# Single-residue edits to a nanobody modelled against ribosomal protein S18-alanine N-acetyltransferase

The target was ribosomal protein S18-alanine N-acetyltransferase from Actinomycetota, and the sequence used may represent one domain of the protein. The site was formed mainly by helices, with a contribution from neighbouring strands, and it mixed aromatic, aliphatic and charged side chains.

Target sequence: MITIKPEVREMAAVDVDQVYAIEASAHVTPWSRLTFQREIANKRHNICLVAEVGESVVGFVCLYHVLDEGHVTNIAVAAPYQNKGIATRLMLEAVERVVKRGIKRLTLEVRKSNTKAQYLYIKFGFKMSGLRKAYYTDNREDALVFWTGDISDGNYQRLFKEIREGLDDRE

Starting nanobody (VHH) sequence: QVQLVESGGGLVQVGGSLRLSCVVSGSIDSINIIGWYRQAPGKRREMVADILYNGVTDYAGSVKGRFTISRDNAKKTSYLQMNNVKPEDTGVYYCRLVSVDGYWGQGTQVTVSS

Folding the sequences together gives this model.
Amino acid sequence: MITIKPEVREMAAVDVDQVYAIEASAHVTPWSRLTFQREIANKRHNICLVAEVGESVVGFVCLYHVLDEGHVTNIAVAAPYQNKGIATRLMLEAVERVVKRGIKRLTLEVRKSNTKAQYLYIKFGFKMSGLRKAYYTDNREDALVFWTGDISDGNYQRLFKEIREGLDDRE
Amino acid sequence: QVQLVESGGGLVQVGGSLRLSCVVSGSIDSINIIGWYRQAPGKRREMVADILYNGVTDYAGSVKGRFTISRDNAKKTSYLQMNNVKPEDTGVYYCRLVSVDGYWGQGTQVTVSS
């Protein structure tokens, strides 16, 4: 019955070592520390958030946006904290921020084999719209291309409220 | 239009088993999640289990180890096998296609008696 209540906040340079440790353990071709520093620096087009429990960074999400479209470029949660709603909370906070910036649609690529991430994205209203063959350089795996519809419309906002309420009931 | 129809509900004794079915009709995306939810009297509707198009599952903690969700994509059907049922499993069970449009079935009653 231990409740994990992460705090989600903007990623800062001091977070990069902890974020990189999560990234390196979660992904086969991880981003570099320099890549995270560059993402944090581009405040005009990037949103980078961390989830914190106590003083520890336990997860992160990065998005890139331009015009009215956003791209979820990276998300990961530390293994001990997985399946506890942290990725869901990170996505909730990220979507709220991009809606405030006037973003209408979100997109991402995900490995065909990454069913846990597909689960998360489908619950957030992503639908498969295409495939990029041999997209991932490590094993030439295809990427599924996912898009949302309009994230500012009433149907999406109803879905978004349901996700938040389901997470709050768990806490 | 998408429709979901649940069946298989009824009376079951504590410790018994029951199998629910949900048939999905209409045009749906091939990459989807079918979920089972329940609502007990006086309570909010809560998630019980859901299943991704390729068979990956998730369960509420209260049913894990007792309930098994499955699906047959050729029949567009999901099944919820309820084993070792408890009084707190009593409620109306709903099938859902997880989507922005929120397609739900009409529900099937499950009553657990002692």

Residues were numbered sequentially along each chain, not by an antibody scheme. All structures and binding outcomes were computational estimates, and none was measured.

In the starting model, the binder's second complementarity-determining region (CDR2) lay against the target helix carrying T115, Q118, Y119, I122 and K123. Binder D50 formed a hydrogen bond to target Y119 and a salt bridge with K123, while binder Y53 hydrogen-bonded to target Q118. Binder L52 and V56 rested on target T115 and Y119, and binder V56 and D58 made backbone hydrogen bonds with that tyrosine.

From CDR1, I33 touched target Y119, I122 and K123, I31 lay against target M128 and L144, and D29 paired with target K127. From CDR3, R96 paired with target E162, V98 contacted target K123, and V100 contacted target N155 and Y156. Framework residue R44 added a salt bridge with target D169.

At each step, a script made one edit to the best design so far, called the template, and the variant was compared with that template.

## 1. D50->G

The CDR2 edit D50->G was strongly disfavored by the calculation. The aspartate had hydrogen-bonded to target Y119 and formed a salt bridge with target K123, whereas the glycine variant could not be placed reliably on the target. Glycine has no side chain to make either interaction and also loosens the backbone, so this step alone could not show which change mattered. The starting design remained the template.

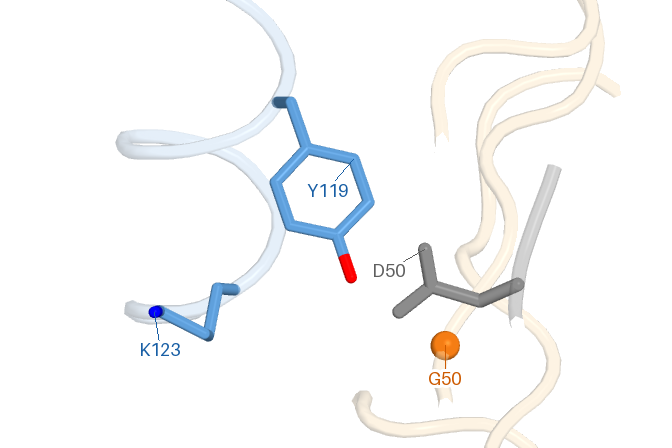
The binder edit D50->G is shown with the old side chain in gray, the new residue in orange, and target Y119 and K123 in blue. Each close-up shows one of several predicted models, with close polar atoms joined by dashes; a bond that most other predictions lack is treated as absent in the text.

## 2. V100->A

V100->A, in CDR3, was predicted to be beneficial. Valine had lain against target N155 and Y156, and alanine kept only the contact with Y156. A methyl group may have fitted beside the aromatic ring more easily than a branched side chain, although the contacts alone did not explain the gain. A100 was carried forward in the new template.

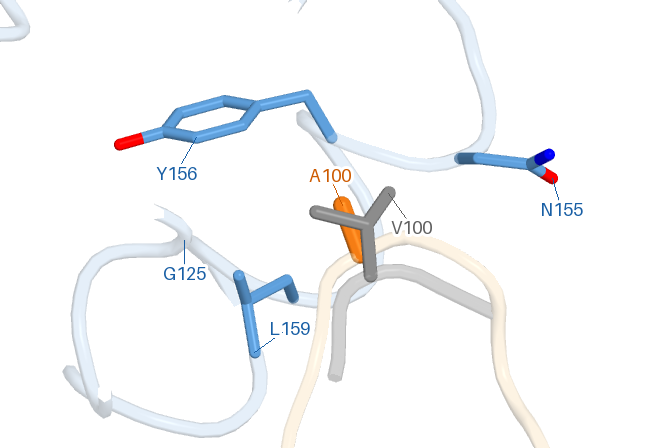
Binder V100->A is shown with target G125, N155, Y156 and L159.

## 3. Y53->R

With Y53->R in CDR2, the modelled interaction became much weaker. The tyrosine had formed a hydrogen bond to target Q118, and no dependable complex was obtained with arginine. Arginine can also donate hydrogen bonds, but it replaces a rigid, neutral ring with a flexible, positive chain, which may have been poorly suited to a surface near target K112. The edit was discarded.

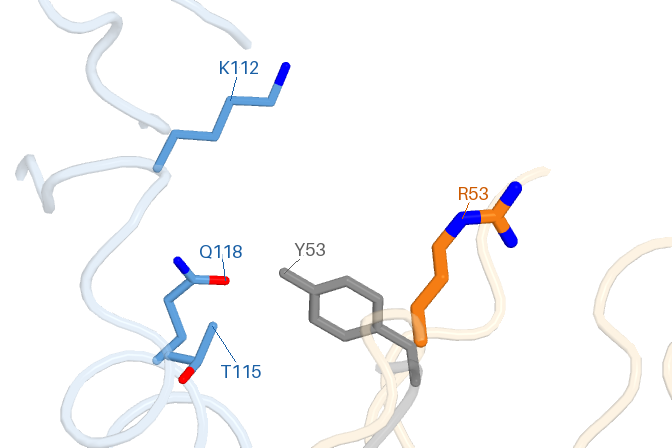
Binder Y53->R is shown beside target K112, T115 and Q118.

## 4. N32->T

The CDR1 edit N32->T gave a design superior by the score. Asparagine had only grazed target I122, and threonine made no consistent contact with the target, so direct interactions did not account for the result. One possibility was that the beta-branched threonine steadied the loop between binder I31 and I33, both of which faced the target. T32 joined A100 in the template.

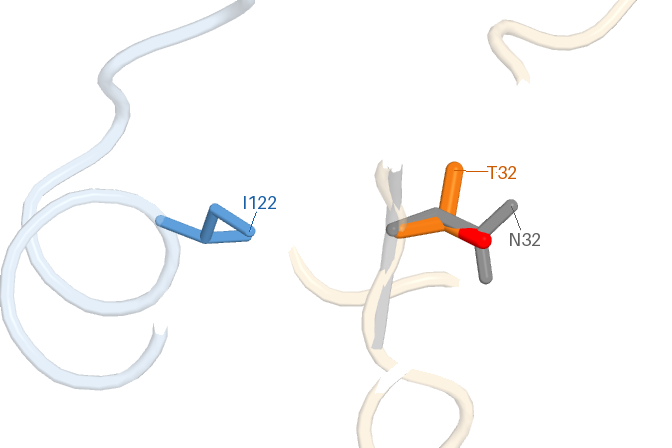
Binder N32->T is shown with target I122.

## 5. L52->R

L52->R, in CDR2, was predicted to be highly deleterious. Leucine had rested against target T115 and Y119, but the arginine variant had no well-defined binding position. A longer, charged side chain was probably hard to accommodate where a compact nonpolar one had covered the helix surface. The template kept L52.

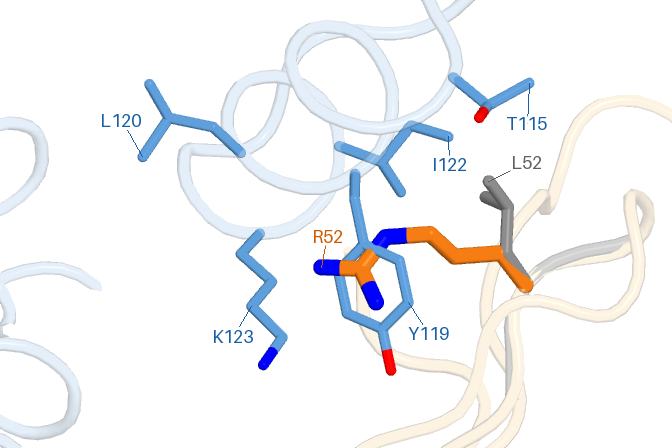
Binder L52->R is laid onto the earlier design's pose, with target T115, Y119, L120, I122 and K123 drawn.

## 6. D50->Y

The calculation strongly disfavored D50->Y in CDR2. In the template, the aspartate lay against target Y119, made hydrogen bonds to it, including one through the backbone, and paired with target K123. With tyrosine, the placement of the binder became uncertain. Although tyrosine has a hydroxyl, it carries that group at the far end of a bulky ring. Together with the glycine result, this suggested that the position needed a polar group on a short side chain. D50 was retained.

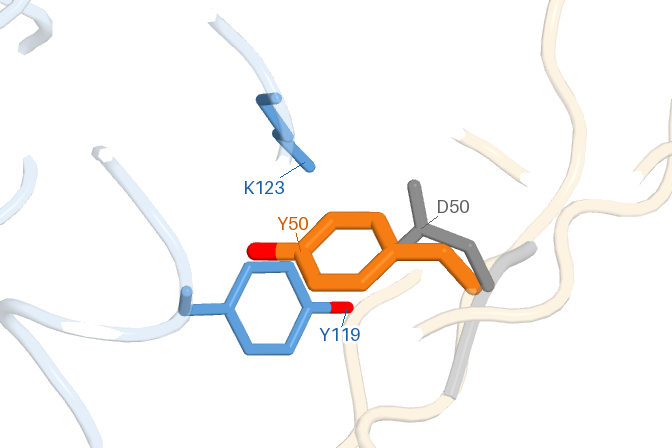
Binder D50->Y is superimposed on the earlier design's pose beside target Y119 and K123.

## 7. D29->L

The CDR1 variant D29->L was inferior by the score. The aspartate, which had formed a salt bridge with target K127 in the starting model, touched it only marginally in this template. Leucine settled against the lysine, but removed a negative charge from its vicinity. The new nonpolar contact may not have compensated for the lost electrostatic attraction, which can act without close contact. The edit was not kept.

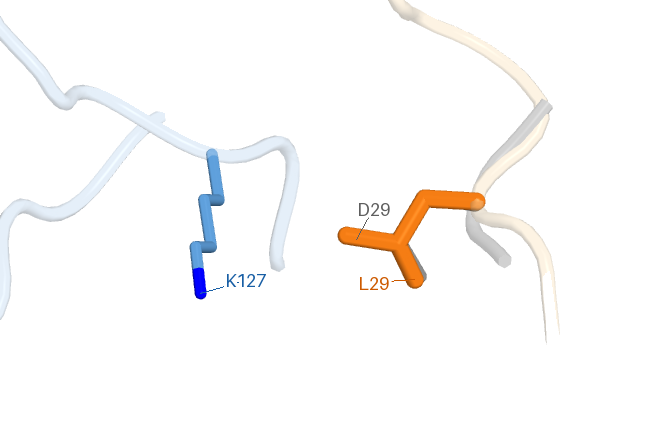
Binder D29->L is shown next to target K127.

## 8. Y53->L

Y53->L in CDR2 made the modelled interaction far weaker. Leucine's side chain could not reproduce the tyrosine's hydrogen bond to target Q118, and the variant yielded no trustworthy arrangement of the two proteins. Since neither a charged hydrogen-bond donor nor an aliphatic group had substituted for tyrosine, the position appeared to depend on its ring, its hydroxyl or both. Y53 stayed in the template.

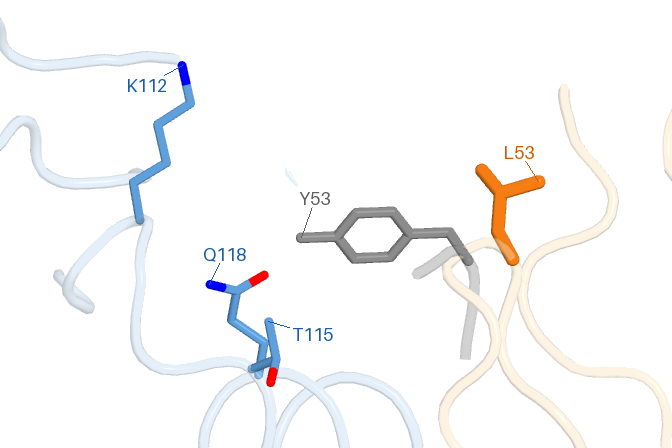
Binder Y53->L is shown with target K112, T115 and Q118.

## 9. V56->Y

The CDR2 edit V56->Y was favored by the calculation. In the template, valine had contacted only target Y119, whereas tyrosine extended across T115, K116 and Y119. These residues lay on adjacent turns of the target helix, and a broad ring plausibly covered them better than a short aliphatic group.

Nearby contacts also shifted. Binder D50 and D58 lost their backbone hydrogen bonds to target Y119, and D58 lost a salt bridge with target K123 while gaining a different hydrogen bond to Y119. The predicted benefit was the net result of this rearrangement. Y56 was carried forward with T32 and A100.

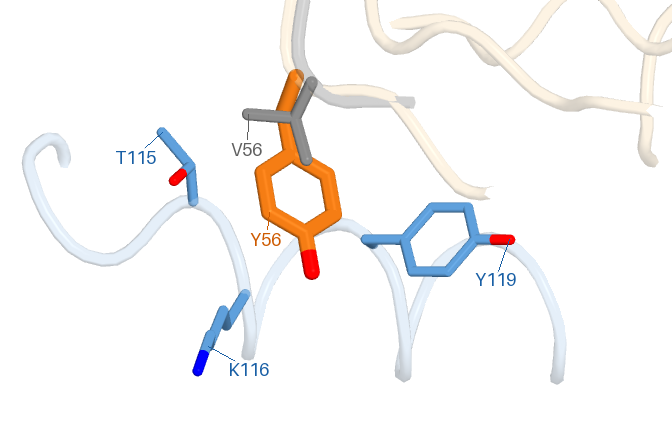
Binder V56->Y is shown against target T115, K116 and Y119.

## 10. Y56->S

At the same CDR2 position, Y56->S was predicted to be deleterious. The ring's contacts with target T115, K116 and Y119 gave way to a backbone hydrogen bond with Y119. Binder D50 and D58 recovered their backbone hydrogen bonds to that tyrosine, and D58 regained its salt bridge with target K123 while losing its newer bond to Y119.

Serine thus restored the polar network seen with valine, yet both residues were inferior to tyrosine by the score. This supported the inference that coverage of the helix was worth more than those polar contacts. The template kept Y56.

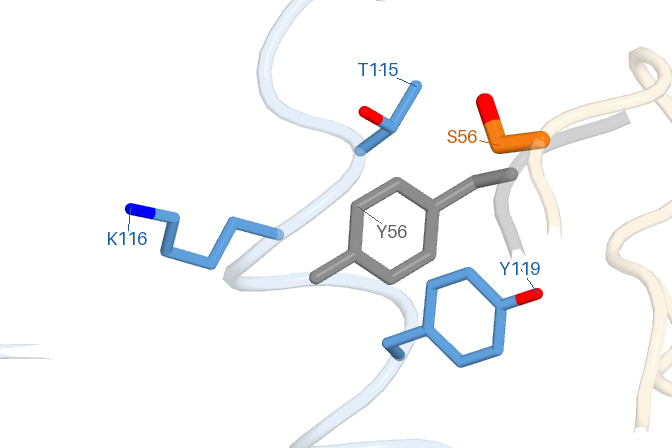
Binder Y56->S is shown with target T115, K116 and Y119.

## 11. N54->W

N54->W, in CDR2, was markedly inferior by the score. Asparagine had only brushed target T115, while tryptophan lay against it and hydrogen-bonded to target Q118. However, binder Y53 lost its own bond to Q118. Farther away, binder I31 lost contact with target L144, and binder A100 with target Y156. The large indole may have competed with Y53 and shifted the whole binder, gaining local contact at a cost to all three CDRs. The edit was rejected.

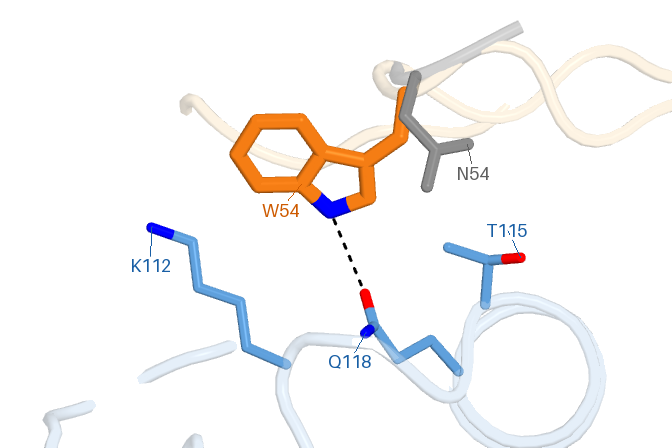
Binder N54->W is shown near target K112, T115 and Q118.

## 12. D50->S

The CDR2 edit D50->S was predicted to be roughly neutral. Serine kept a hydrogen bond to target Y119, but lacked the aspartate's packing against that residue and its salt bridge with target K123. Binder V98 also lost contact with K123.

The salt bridge therefore appeared dispensable in this template. Set beside the glycine and tyrosine variants, which were made on earlier templates, the result pointed to a short side chain able to hydrogen-bond with Y119 as the main requirement. With no clear gain, D50 remained.

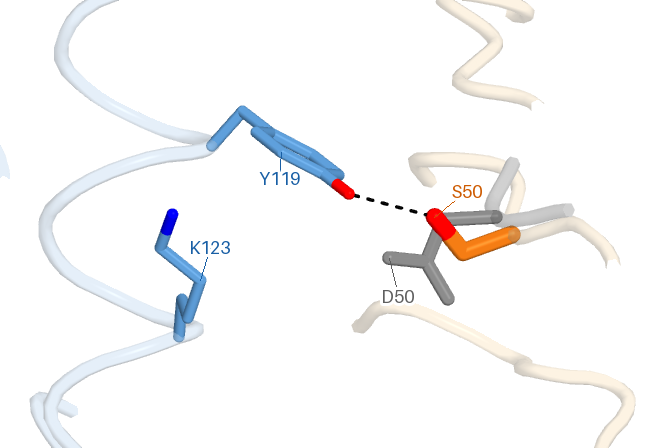
Binder D50->S is shown beside target Y119 and K123.

## 13. Y59->R

Y59->R, at the end of CDR2, left the modelled interaction essentially unchanged in strength. Neither residue made a persistent contact with the target. Elsewhere, binder I33 gained contact with target K123, while binder D58 lost both its hydrogen bond and its packing with target Y119. The position probably tolerated a different chemistry because it lay outside the contact surface. The template was left as it was.

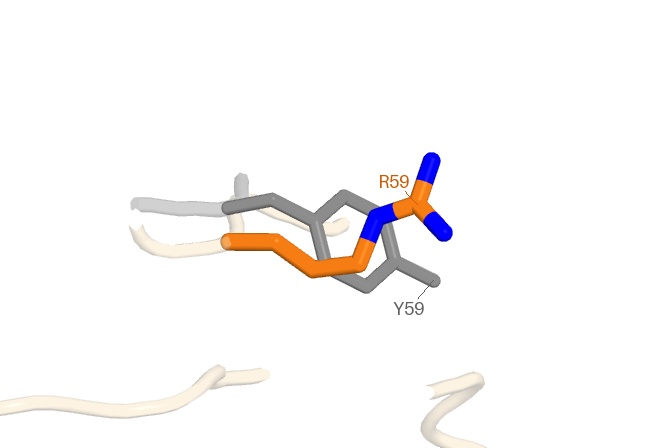
Binder Y59->R is shown with no target residue close enough to be drawn.

## 14. L52->I

The calculation disfavored L52->I in CDR2. In this template leucine contacted target T115, whereas isoleucine instead touched Q118, Y119 and I122. The two side chains have the same size and similar hydrophobicity, but isoleucine branches closer to the backbone. That shape may have fitted the helix less well or strained the loop, even though it reached more target residues. L52 was retained.

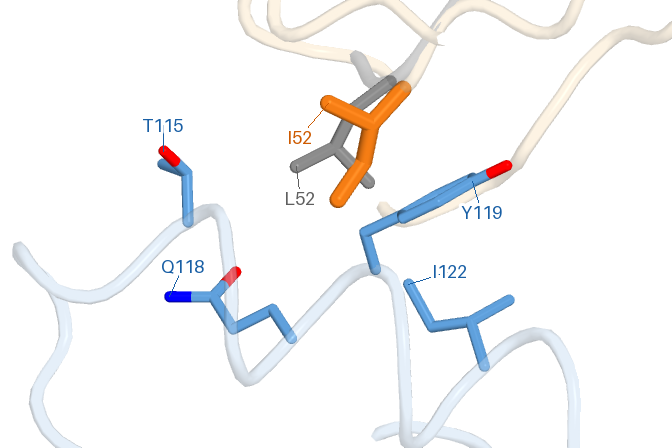
Binder L52->I is shown with target T115, Q118, Y119 and I122.

## 15. L52->Y

L52->Y, again in CDR2, was predicted to be severely deleterious. Leucine had rested on target T115, and the tyrosine variant could not be positioned with confidence. The ring was probably too large for the space against the helix. With arginine and isoleucine also disfavored, the position seemed sensitive to both size and shape. The edit was not adopted.

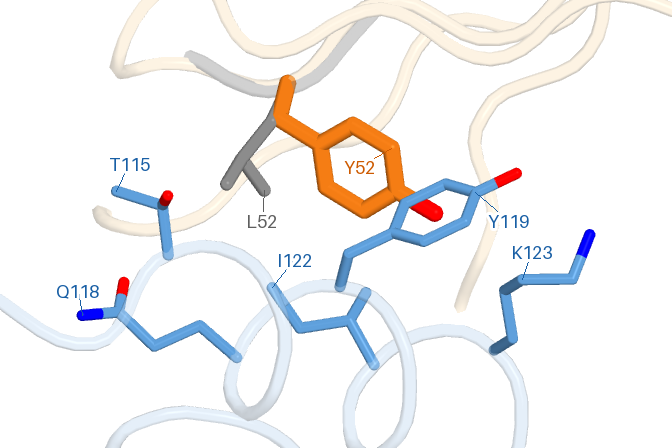
Binder L52->Y is overlaid on the earlier design's pose, with target T115, Q118, Y119, I122 and K123 drawn.

## The final design

The best design carried N32->T, V56->Y and V100->A, and it was far superior to the starting nanobody by the score.

Final sequence: QVQLVESGGGLVQVGGSLRLSCVVSGSIDSITIIGWYRQAPGKRREMVADILYNGYTDYAGSVKGRFTISRDNAKKTSYLQMNNVKPEDTGVYYCRLVSADGYWGQGTQVTVSS

Its interface was predicted with confidence. Binder I33, D50, Y56 and D58 surrounded target Y119, while binder L52 contacted target T115 and binder Y53 hydrogen-bonded to target Q118. Binder I31 lay on target M128 and L144, V98 on target K123, and A100 on target Y156. Salt bridges joined binder R44, D50, R96 and D101 to target D169, K123, E162 and K127, respectively.

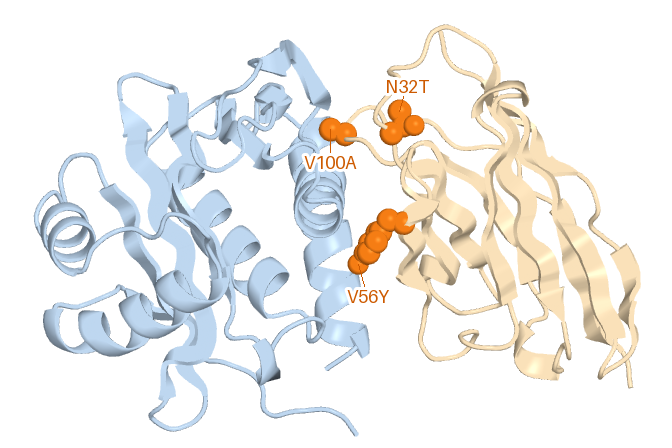
The whole final complex is shown with the target in pale blue, the binder in pale orange, and the side chains that differ from the start as orange spheres.

## What the predictions favored for this target

The modelled interface was carried chiefly by CDR2 against the target helix from T115 to K123, centred on Y119. On the binder, the predictions favored a short hydrogen-bonding residue at position 50 (aspartate or serine), leucine at 52, tyrosine at 53 to reach target Q118, and a broad tyrosine ring at 56 to cover target T115, K116 and Y119. Outside CDR2, they favored a small alanine at 100, an acidic residue at 29 near target K127, and threonine at 32, the last for no reason evident in the contacts. The nonpolar contacts of binder I31, I33 and V98 and the salt bridges of binder R44, R96 and D101 were present in the final model, but those residues were never edited.

The changes to avoid, according to the predictions, were glycine or a bulky ring at binder position 50; charge, extra bulk or beta-branching at 52; arginine or leucine at 53; tryptophan at 54; a small side chain at 56; and leucine at 29. Added contact at the edited residue was not enough by itself, and the calculation appeared to favor side chains that fitted the available space without displacing the other loops.